# Reading an Antibody Interface on a DUF3006 Domain

The target is a DUF3006 domain-containing protein from Bacillaceae.

Target sequence: MKVAVIIEGGVVQTVLSDQKGVELVIVDYDTHDLEEEEITTILGNKSYIYGGIENAEVNKEQIDRIFRDAGRCEDDKSIS

Starting antibody Fv, each chain numbered sequentially: VH: EVQLVESGGGLVQPGGSLRLSCAASGYTFSNDFINWVRQAPGKGLEWVGDIFWPKNIKNYNQNFKDRFTISRDKSKNTAYLQMNSLRAEDTAVYYCARIGHSVSRPTGMDYWGQGTLVTVSS VL: DIQMTQSPSSLSASVGDRVTITCRASESKYEYLSKYLNWFQQKPGKAPKLLIYSASTLQSGVPSRFSGSGSGTDFTLTISSLQPEDFATYYCHQNQFGDQAFGQGTKVEIK

Here is the predicted structure of the unmutated complex.
Amino acid sequence: MKVAVIIEGGVVQTVLSDQKGVELVIVDYDTHDLEEEEITTILGNKSYIYGGIENAEVNKEQIDRIFRDAGRCEDDKSIS
Amino acid sequence: EVQLVESGGGLVQPGGSLRLSCAASGYTFSNDFINWVRQAPGKGLEWVGDIFWPKNIKNYNQNFKDRFTISRDKSKNTAYLQMNSLRAEDTAVYYCARIGHSVSRPTGMDYWGQGTLVTVSS
Amino acid sequence: DIQMTQSPSSLSASVGDRVTITCRASESKYEYLSKYLNWFQQKPGKAPKLLIYSASTLQSGVPSRFSGSGSGTDFTLTISSLQPEDFATYYCHQNQFGDQAFGQGTKVEIK
């Protein structure tokens, strides 16, 4: 199973997976700009949860290309 | 019913300033990009800029970033467009519109206000 | 900046005709463009109305005669059987982070 998290301008734009049914939560502990009703406690800390619980976008073609372009993921698949 | 309501439009002289407001009713902004879009008389739609509501992250069409500032006030559920150094070519109807953010399926601009007219004329 | 170019700028058609409007992006930034490609209808004196988002997904409440297709940098809005209420201007739009743009619009006139 492969997952890619794509960030631009400090916002998580897309989370891709090569498999269906990958659930995710984006936990952001930077809460300085938030009101109390927007804050959720995660692992004992104040946090913001982007959009709640979401599913990754299934896109095997893009996942394969991202991992190929990264190059080093192929070299790191062995035990570190 | 979800409704966005723009306000603050009116007549202003060249070089003047004006602040527009976009308030939501029936909806509290959350994981959203709030957009300003303008339309000059008889012309097409032009994106002005946006703000990512939770993080106060702003983006601007480069044509406006020196003169226009987007902000928000969470306590009033309202986004703002501050326009400075106004010119005749800024005459337009100004809309706000929201995009619901998602890491898989963001909405399009599915909610729009009815617009507020800004007229820049001497 | 990504620029969106629509074709044609205007057209006239009869009720029942199939109408096709195209939209081309100047580049396919990050290859996500179809995810962020939207179509709007605007009638005189009204705010735009979302028809299609993510290139091909029909917005709730929009008639099934509207459809979107395309990928890469080339996208198409199709009206399968033009109705009198479809007289309007149509815009494509892309809403990638920090780099949003509308096409110049296509005016559809009913003969």
């Amino acid at each position: 199973m492969k997952v890619a998290v794509i960030i631009e301008g400090g916002v998580v734009q897309t989370v891709l997976s090569d498999q269906k049914g990958v659930e995710l939560v984006i936990v952001d502990y930077d809460t300085h700009d938030l009101e109390e009703e927007e804050i959720t406690t995660i692992l004992g800390n104040k946090s913001y949860i982007y959009g709640g619980i979401e599913n990754a976008e299934v896109n095997k073609e893009q996942i394969d290309r991202i991992f190929r372009d990264a190059g080093r993921c192929e070299d790191d698949k062995s035990i570190s | 019913e979800v409704q966005l309501v723009e306000s603050g439009g009116g007549l202003v002289q060249p070089g003047g300033s004006l602040r527009l407001s976009c308030a939501a009713s029936g909806y509290t902004f959350s994981n959203d990009f709030i957009n300003w879009v303008r339309q000059a008389p008889g012309k097409g739609l032009e994106w002005v800029g946006d703000i990512f509501w939770p993080k106060n992250i702003k983006n601007y069409n480069q044509n406006f970033k020196d003169r226009f500032t987007i902000s928000r006030d969470k306590s009033k559920n309202t986004a703002y467009l501050q326009m400075n150094s106004l010119r005749a070519e800024d005459t337009a109807v100004y809309y706000c519109a929201r995009i619901g953010h998602s890491v898989s399926r963001p909405t399009g601009m599915d909610y729009w206000g009815q617009g507020t007219l800004v007229t820049v004329s001497s | 900046d990504i620029q969106m170019t629509q074709s044609p700028s205007s057209l006239s058609a009869s009720v029942g005709d199939r109408v096709t409007i195209t939209c081309r992006a100047s580049e396919s930034k990050y290859e996500y463009l179809s995810k962020y490609l939207n179509w709007f209808q605007q009638k005189p004196g009204k705010a735009p109305k979302l028809l299609i988002y993510s290139a091909s997904t029909l917005q709730s409440g929009v008639p099934s005669r509207f459809s979107g297709s395309g990928s890469g940098t080339d996208f198409t809005l199709t009206i399968s059987s033009l109705q009198p209420e479809d007289f309007a201007t149509y815009y494509c739009h892309q809403n990638q982070f920090g780099d949003q743009a509308f096409g110049q619009g296509t005016k559809v006139e009913i003969k």

Every effect reported here rests on an interface score computed by a structure prediction model; the structures are modelled too, and nothing was measured.

## CDR-H2 and CDR-L1 at the acidic residues

The first step combined VH K55R in CDR-H2 with VL Y32R in CDR-L1. The pair was predicted to strengthen binding, and both mutations were carried forward. VH K55 had formed salt bridges with target D28 and D30. R55 bridged D28 and D33, kept its hydrogen bond to the backbone of D30, and added one to Y50. VL Y32 had rested on I6 and Q62; R32 instead paired with E57 and hydrogen-bonded to Q62. A likely reason is that arginine offers both charge and several hydrogen bonds to an acidic, polar surface.

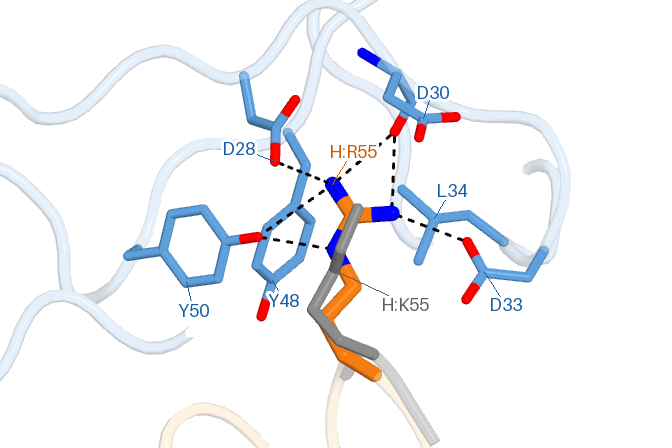
VH K55R near target residues D28, D30, D33, L34, Y48 and Y50, with the old side chain in gray, the new one in orange and the target's residues in blue. Each close-up shows one of several predicted models, with close polar atoms joined by dashes; the text counts only contacts that most of the models share.

The next step joined VH S102H in CDR-H3 to VL K35R in CDR-L1. It came out behind in the prediction, so the working design was kept. VL R35 stayed against E57 and made a salt bridge there, so the charge was not lost. VH S102, however, had hydrogen-bonded to E54, and H102 only grazed E54 and Q13. VH N31 also lost its contacts with Y50 and G51. The larger histidine may have fitted poorly where a small serine had served, though the step does not separate the two mutations.

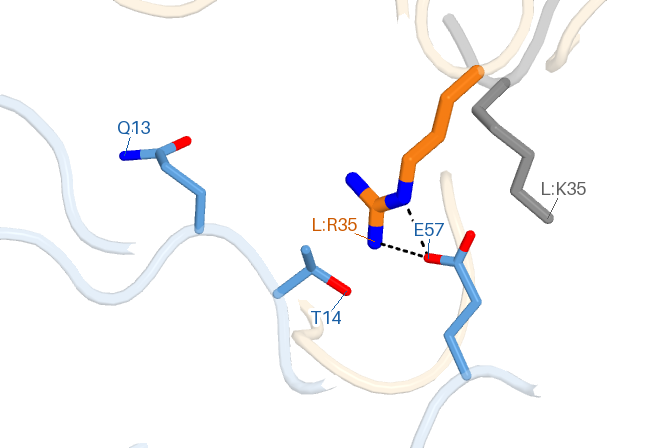
VL K35R near target residues Q13, T14 and E57.

## CDR-H1 and CDR-H2 beside Y50

VH N31S in CDR-H1 was then paired with VH F52N in CDR-H2. This was predicted to be strongly deleterious, and neither mutation was kept. N31 had sat against Y50 and G51, whereas S31 merely brushed Y48. F52 had covered V11 and Y50; N52 held no steady contact with the target. R55 lost its contacts with Y50 as well. The probable cause is the loss of an aromatic ring from a patch made of a valine and a tyrosine, but the smaller S31 may have contributed.

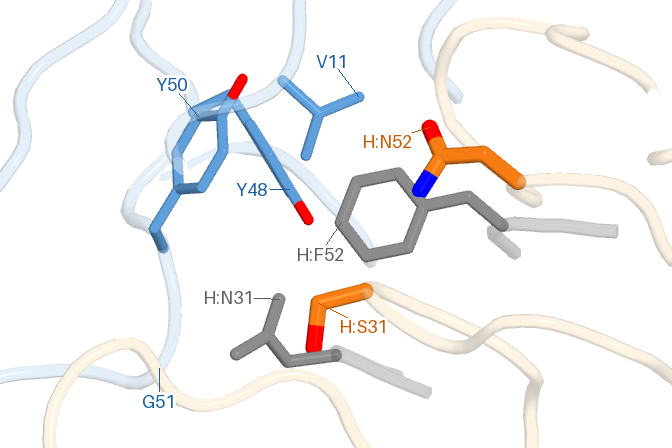
VH N31S and F52N near target residues V11, Y48, Y50 and G51.

Next came VH N31T with VH I57E, the latter in CDR-H2. The prediction put this variant far behind, and the working design stood. T31 gained a hydrogen bond to Y48 but gave up the contacts with Y50 and G51, and R55 again lost Y50. I57 had lain at the margin of G9, G10 and V11; E57 sat against V11. An acid beside a hydrophobic valine is a plausible burden, although the shared result cannot be assigned to it alone.

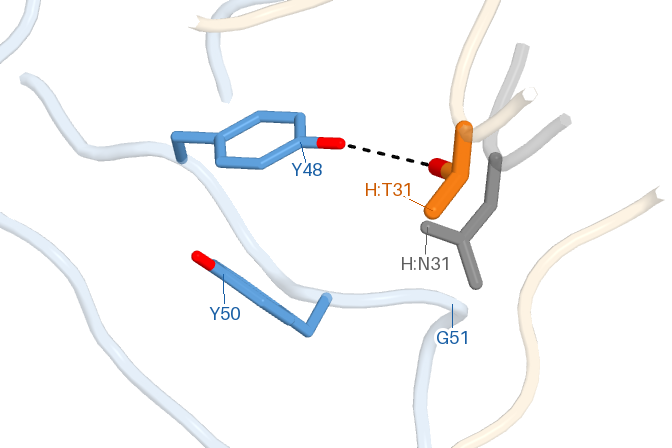
VH N31T near target residues Y48, Y50 and G51.

VH N31T returned in a triple mutation with VH F33L, also in CDR-H1, and VH V103F in CDR-H3. It was predicted to weaken binding greatly, and all three were dropped. V103 had been the centre of the CDR-H3 contact: it touched V12, Q13, T14, V15, L24 and E54, and its backbone paired with that of V15. F103 reached I26 and Y50 but lost the V15 pairing and the contact with Q13. Phenylalanine is probably too bulky for the space valine filled. T31 and L33 made little contact of their own.

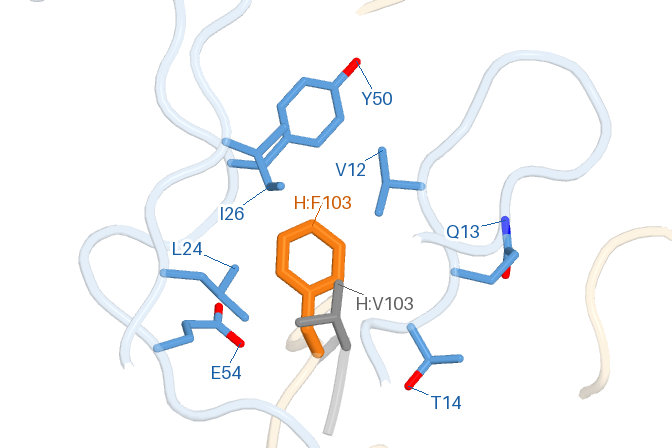
VH V103F near target residues V12, Q13, T14, L24, I26, Y50 and E54.

## CDR-L1 and the loops facing the strands

Three CDR-L1 mutations followed together: VL R32N, K35H and Y36G. The trio came out far behind in the prediction and was not retained. N32 lost both the salt bridge with E57 and the hydrogen bond to Q62. H35 moved from E57 to T14, and G36, with no side chain, lost the hydrogen bond Y36 had made to T14. The simplest inference is that too much charge and polar contact disappeared at once.

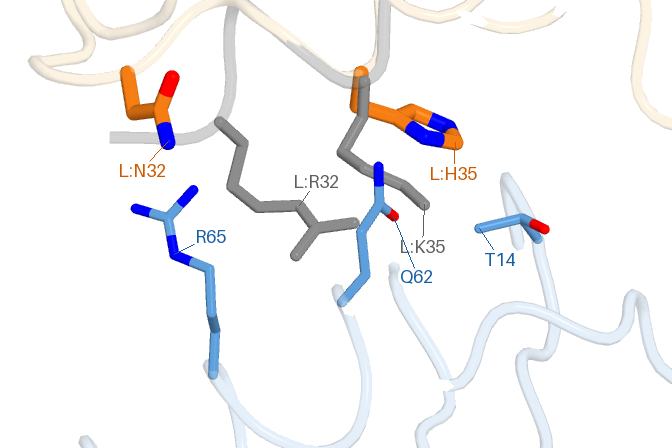
VL R32N and K35H near target residues T14, Q62 and R65, with the old binder laid onto the new pose.

The following step spanned three loops: VH P54F in CDR-H2, VH V103Q in CDR-H3 and VL K29H in CDR-L1. It was predicted to be severely deleterious, and the working design remained. The model gave no trustworthy placement for the variant, so only the former contacts can be discussed. P54 had rested on Y48, V103 had filled the patch around V12 and L24, and K29 had formed a salt bridge with E8. Polar glutamine in that largely hydrophobic patch is one likely problem among the three.

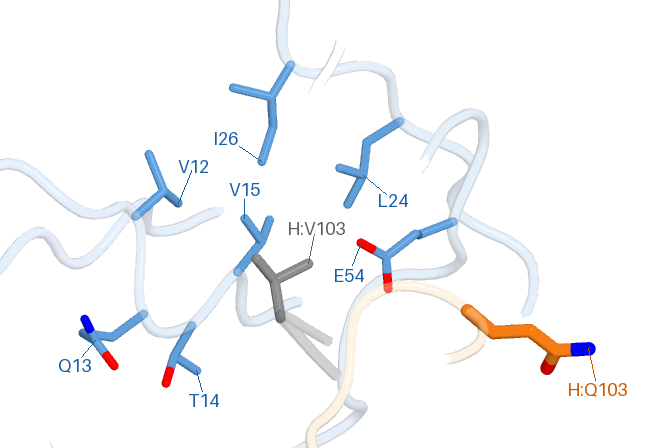
VH V103Q near target residues V12, Q13, T14, V15, L24, I26 and E54, with the variant laid onto the earlier design's pose.

VH F52P was next combined with VL Y30F in CDR-L1 and VL F97P in CDR-L3. Binding was predicted to be much weaker, and nothing was carried forward. Again the modelled interface was too uncertain to read new contacts from. In the working design, F52 covered V11 and Y50, Y30 hydrogen-bonded to E8, and F97 spread over E8, G9, V11 and Q13. Two aromatic rings were lost to proline, which may explain much of the drop.

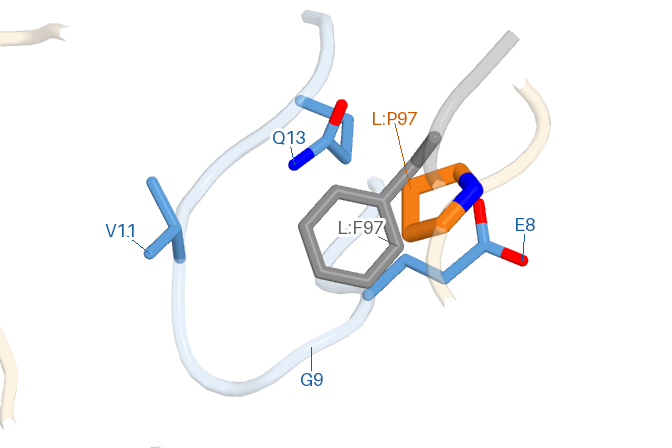
VL F97P near target residues E8, G9, V11 and Q13.

VH F33G, F52Q and S104G were then tested as a set. They came out far behind in the prediction and were discarded. This variant, too, lacked a reliable modelled position. S104, in CDR-H3, had hydrogen-bonded to the backbone of N55 and touched A56 and E57, and glycine has no side chain with which to do either. F52's ring was lost as well, so the blame cannot be divided.

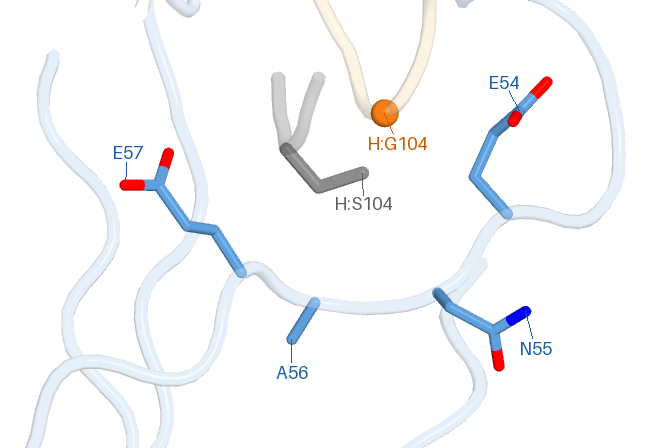
VH S104G near target residues E54, N55, A56 and E57.

## CDR-H3 along the E54–E57 loop

Two neighbouring CDR-H3 serines changed in the next step, VH S102A and VH S104H. The prediction was strongly deleterious, and both serines stayed. A102 could not replace S102's hydrogen bond to E54. H104 did bond to E54 and kept its bond to the backbone of N55, but it left A56 and E57, while N31 and R55 lost contacts with Y50. Histidine's bulk may have shifted the loop's fit; the contacts do not prove it.

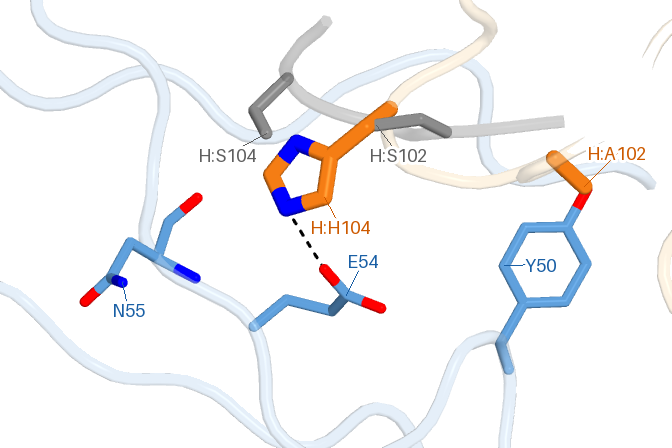
VH S104H and S102A near target residues Y50, E54 and N55, with the old binder laid onto the new pose.

VH H101L and S104N were joined by VL E31D in CDR-L1. The trio was predicted to weaken binding substantially, and the working design was unchanged. VL D31 preserved both the salt bridge with R65 and the backbone hydrogen bond to Q62. N104 still bonded to the backbone of N55 but lost E57. VH H101 had touched V11 and Q13 and bonded to the backbone of V12; L101 only skimmed them. Leucine's side chain cannot form that hydrogen bond, a plausible part of the loss.

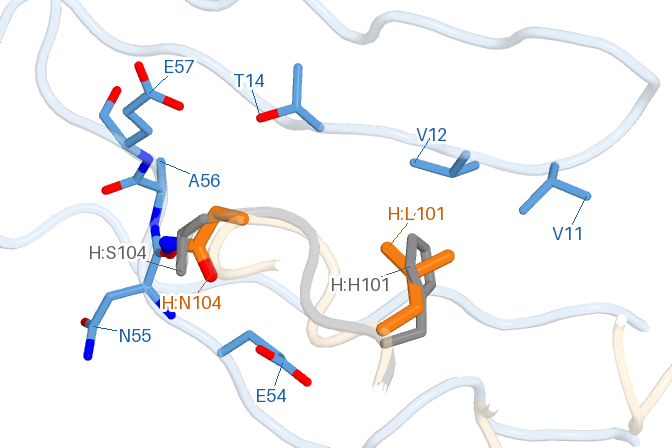
VH S104N and H101L near target residues V11, V12, T14, E54, N55, A56 and E57.

## CDR-H2 and CDR-H3 over the strands

VH F52Y was combined with VL Y30R and VL E31D. This set was predicted to be beneficial, and all three mutations entered the working design. Y52 kept F52's contacts with V11 and Y50. VL Y30 had hydrogen-bonded to E8; R30 made a salt bridge with it, and its backbone bonded to Q62. D31 retained the salt bridge with R65 but not its own backbone bond to Q62. The new positive charge facing E8 is the likeliest source of the gain, though the three were not tested apart.

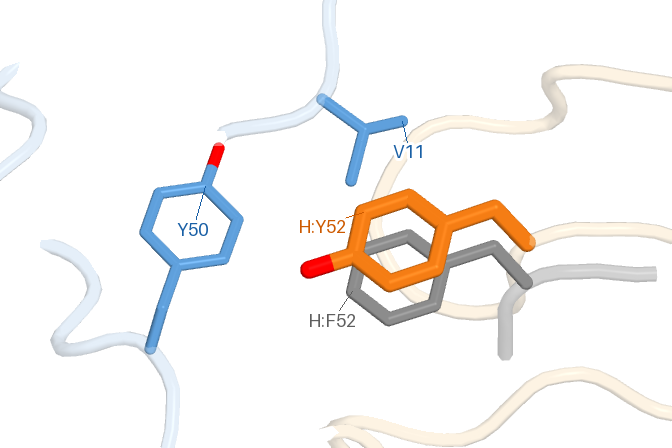
VH F52Y near target residues V11 and Y50.

VH V103T and VL R32S came next. The pair was predicted to be strongly deleterious and was not adopted. T103 kept the backbone pairing with V15 and gained a side-chain hydrogen bond to E54, yet lost V12, Q13 and L24. S32 lost every steady contact, including the salt bridge with E57. Threonine is more polar than valine, which may suit the hydrophobic patch less well, and the missing charge at VL 32 may have added to the loss.

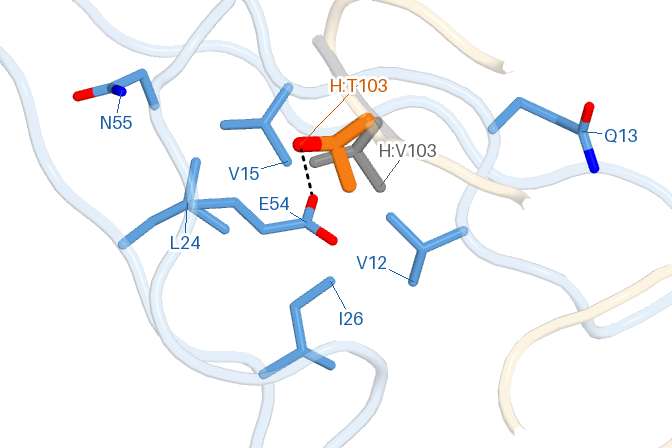
VH V103T near target residues V12, Q13, V15, L24, I26, E54 and N55.

VH F33V, Y52D and P54D formed the next step. It fell far behind in the prediction, leaving the working design as it was. The variant's modelled placement was not dependable. Y52 had covered V11 and Y50, and P54 had rested on Y48 and Y50. Two new acids in a region that also holds target D28, D30 and E38 probably invited repulsion.

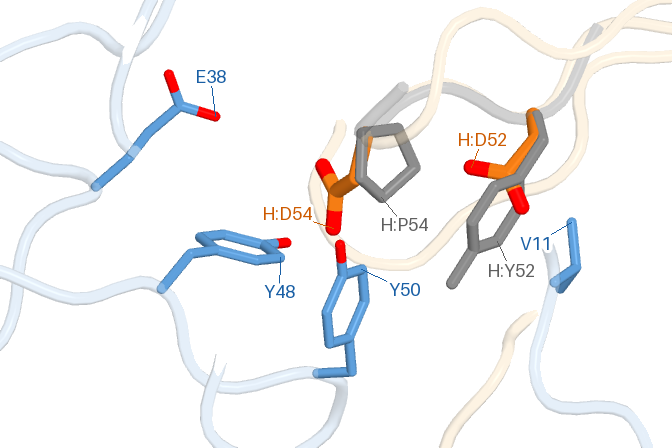
VH P54D and Y52D near target residues V11, E38, Y48 and Y50, with the variant laid onto the earlier design's pose.

VH R55K was then paired with VH V103L. Binding was predicted to weaken sharply, and both mutations were rejected. K55 kept the salt bridge with D28 and the bond to the backbone of D30, but lost both of R55's contacts with Y50. L103 held on to V12 and E54 while losing Q13, T14, V15 and L24, along with the backbone pairing. Leucine, though hydrophobic, seems to have the wrong size or shape here.

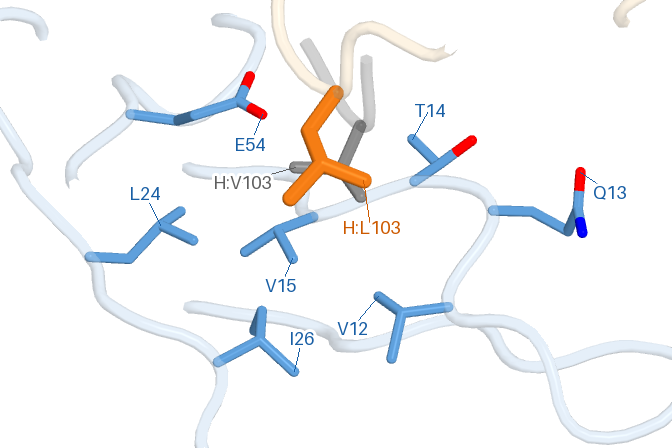
VH V103L near target residues V12, Q13, T14, V15, L24, I26 and E54.

## The outer CDR-H2 and light-chain contacts

VH P54Y and I57T were combined with VL R32L. The prediction was again strongly deleterious, and none was kept. Y54 actually gained contacts, with D28 and L34, while holding Y48 and Y50. T57 nearly lost its hold on G10 and V11, and L32 stayed on Q62 but gave up the salt bridge with E57. Losing that charge is a reasonable partial explanation; the extra contacts of Y54 did not offset the whole.

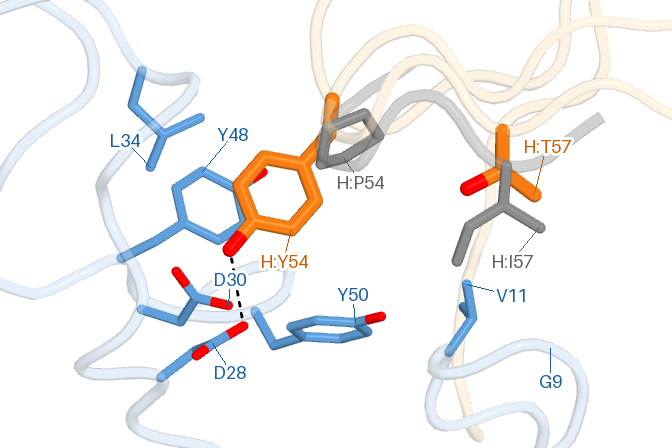
VH P54Y and I57T near target residues G9, V11, D28, D30, L34, Y48 and Y50.

VL R32E and VL F97M followed. The pair came out behind in the prediction, by a plain rather than a large margin, and was not carried forward. M97 touched the same residues as F97: E8, G9, V11 and Q13. E32 only grazed Q62. Its negative charge near E57 would be expected to repel, so R32E is the likelier culprit, though not an isolated one.

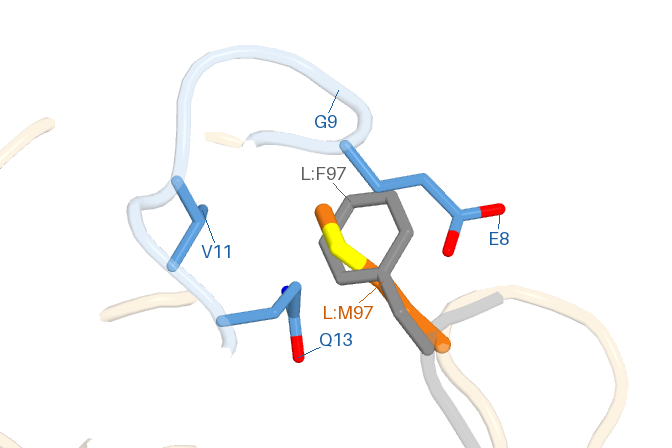
VL F97M near target residues E8, G9, V11 and Q13.

VH P54E, VH H101T and VL K35H were tried together. They were predicted to weaken binding greatly, and the working design was retained. E54 kept Y48 but lost Y50, T101 made no steady contact, and H35 exchanged a salt bridge with E57 for a hydrogen bond. The loss of H101's contacts with V11, Q13 and the V12 backbone may have mattered most, but the step cannot show it.

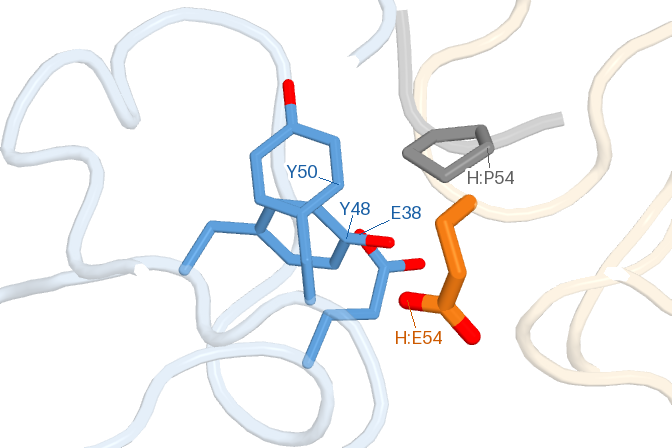
VH P54E near target residues E38, Y48 and Y50.

The overall best was therefore the design carrying VH F52Y and K55R with VL Y30R, E31D and Y32R, predicted to bind far better than the start.

Best design: VH: EVQLVESGGGLVQPGGSLRLSCAASGYTFSNDFINWVRQAPGKGLEWVGDIYWPRNIKNYNQNFKDRFTISRDKSKNTAYLQMNSLRAEDTAVYYCARIGHSVSRPTGMDYWGQGTLVTVSS VL: DIQMTQSPSSLSASVGDRVTITCRASESKRDRLSKYLNWFQQKPGKAPKLLIYSASTLQSGVPSRFSGSGSGTDFTLTISSLQPEDFATYYCHQNQFGDQAFGQGTKVEIK

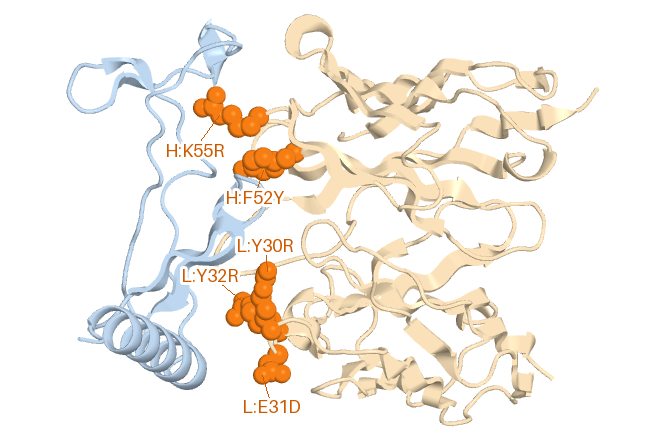
The whole final complex, with the target in pale blue, the binder in pale orange and the side chains that differ from the start as orange spheres.

## What this target wants from a binder

The predictions favor basic side chains facing the target's acids. Arginine did well at VH 55, near D28, D30 and Y50, and at VL 30 and 32, near E8 and E57. Lysine at VL 35 also served E57. At VL 32, asparagine, serine, leucine and glutamate all appeared in losing steps.

They also favor a compact hydrophobic core. VH V103 is its centre: phenylalanine, glutamine, threonine and leucine each came with a large predicted loss, always alongside other mutations. VH 52 accepted phenylalanine or tyrosine over V11 and Y50, while asparagine, glutamine, proline and aspartate all fell in losing sets. VL F97 covers the strand beside E8; methionine kept its contacts, so its own effect remains open.

Around this core, small or polar residues suit best: N31, S102 and S104 in VH, with H101 bonding to the V12 backbone. P54 was never replaced without a loss, but never tested alone. VL 31 tolerated either acid opposite R65.

What to avoid, on these predictions, is added negative charge near the target's acids, bulk or polarity at VH 103, and loss of the ring at VH 52. Because most mutations were tested in groups, these are preferences to test one at a time, not settled rules.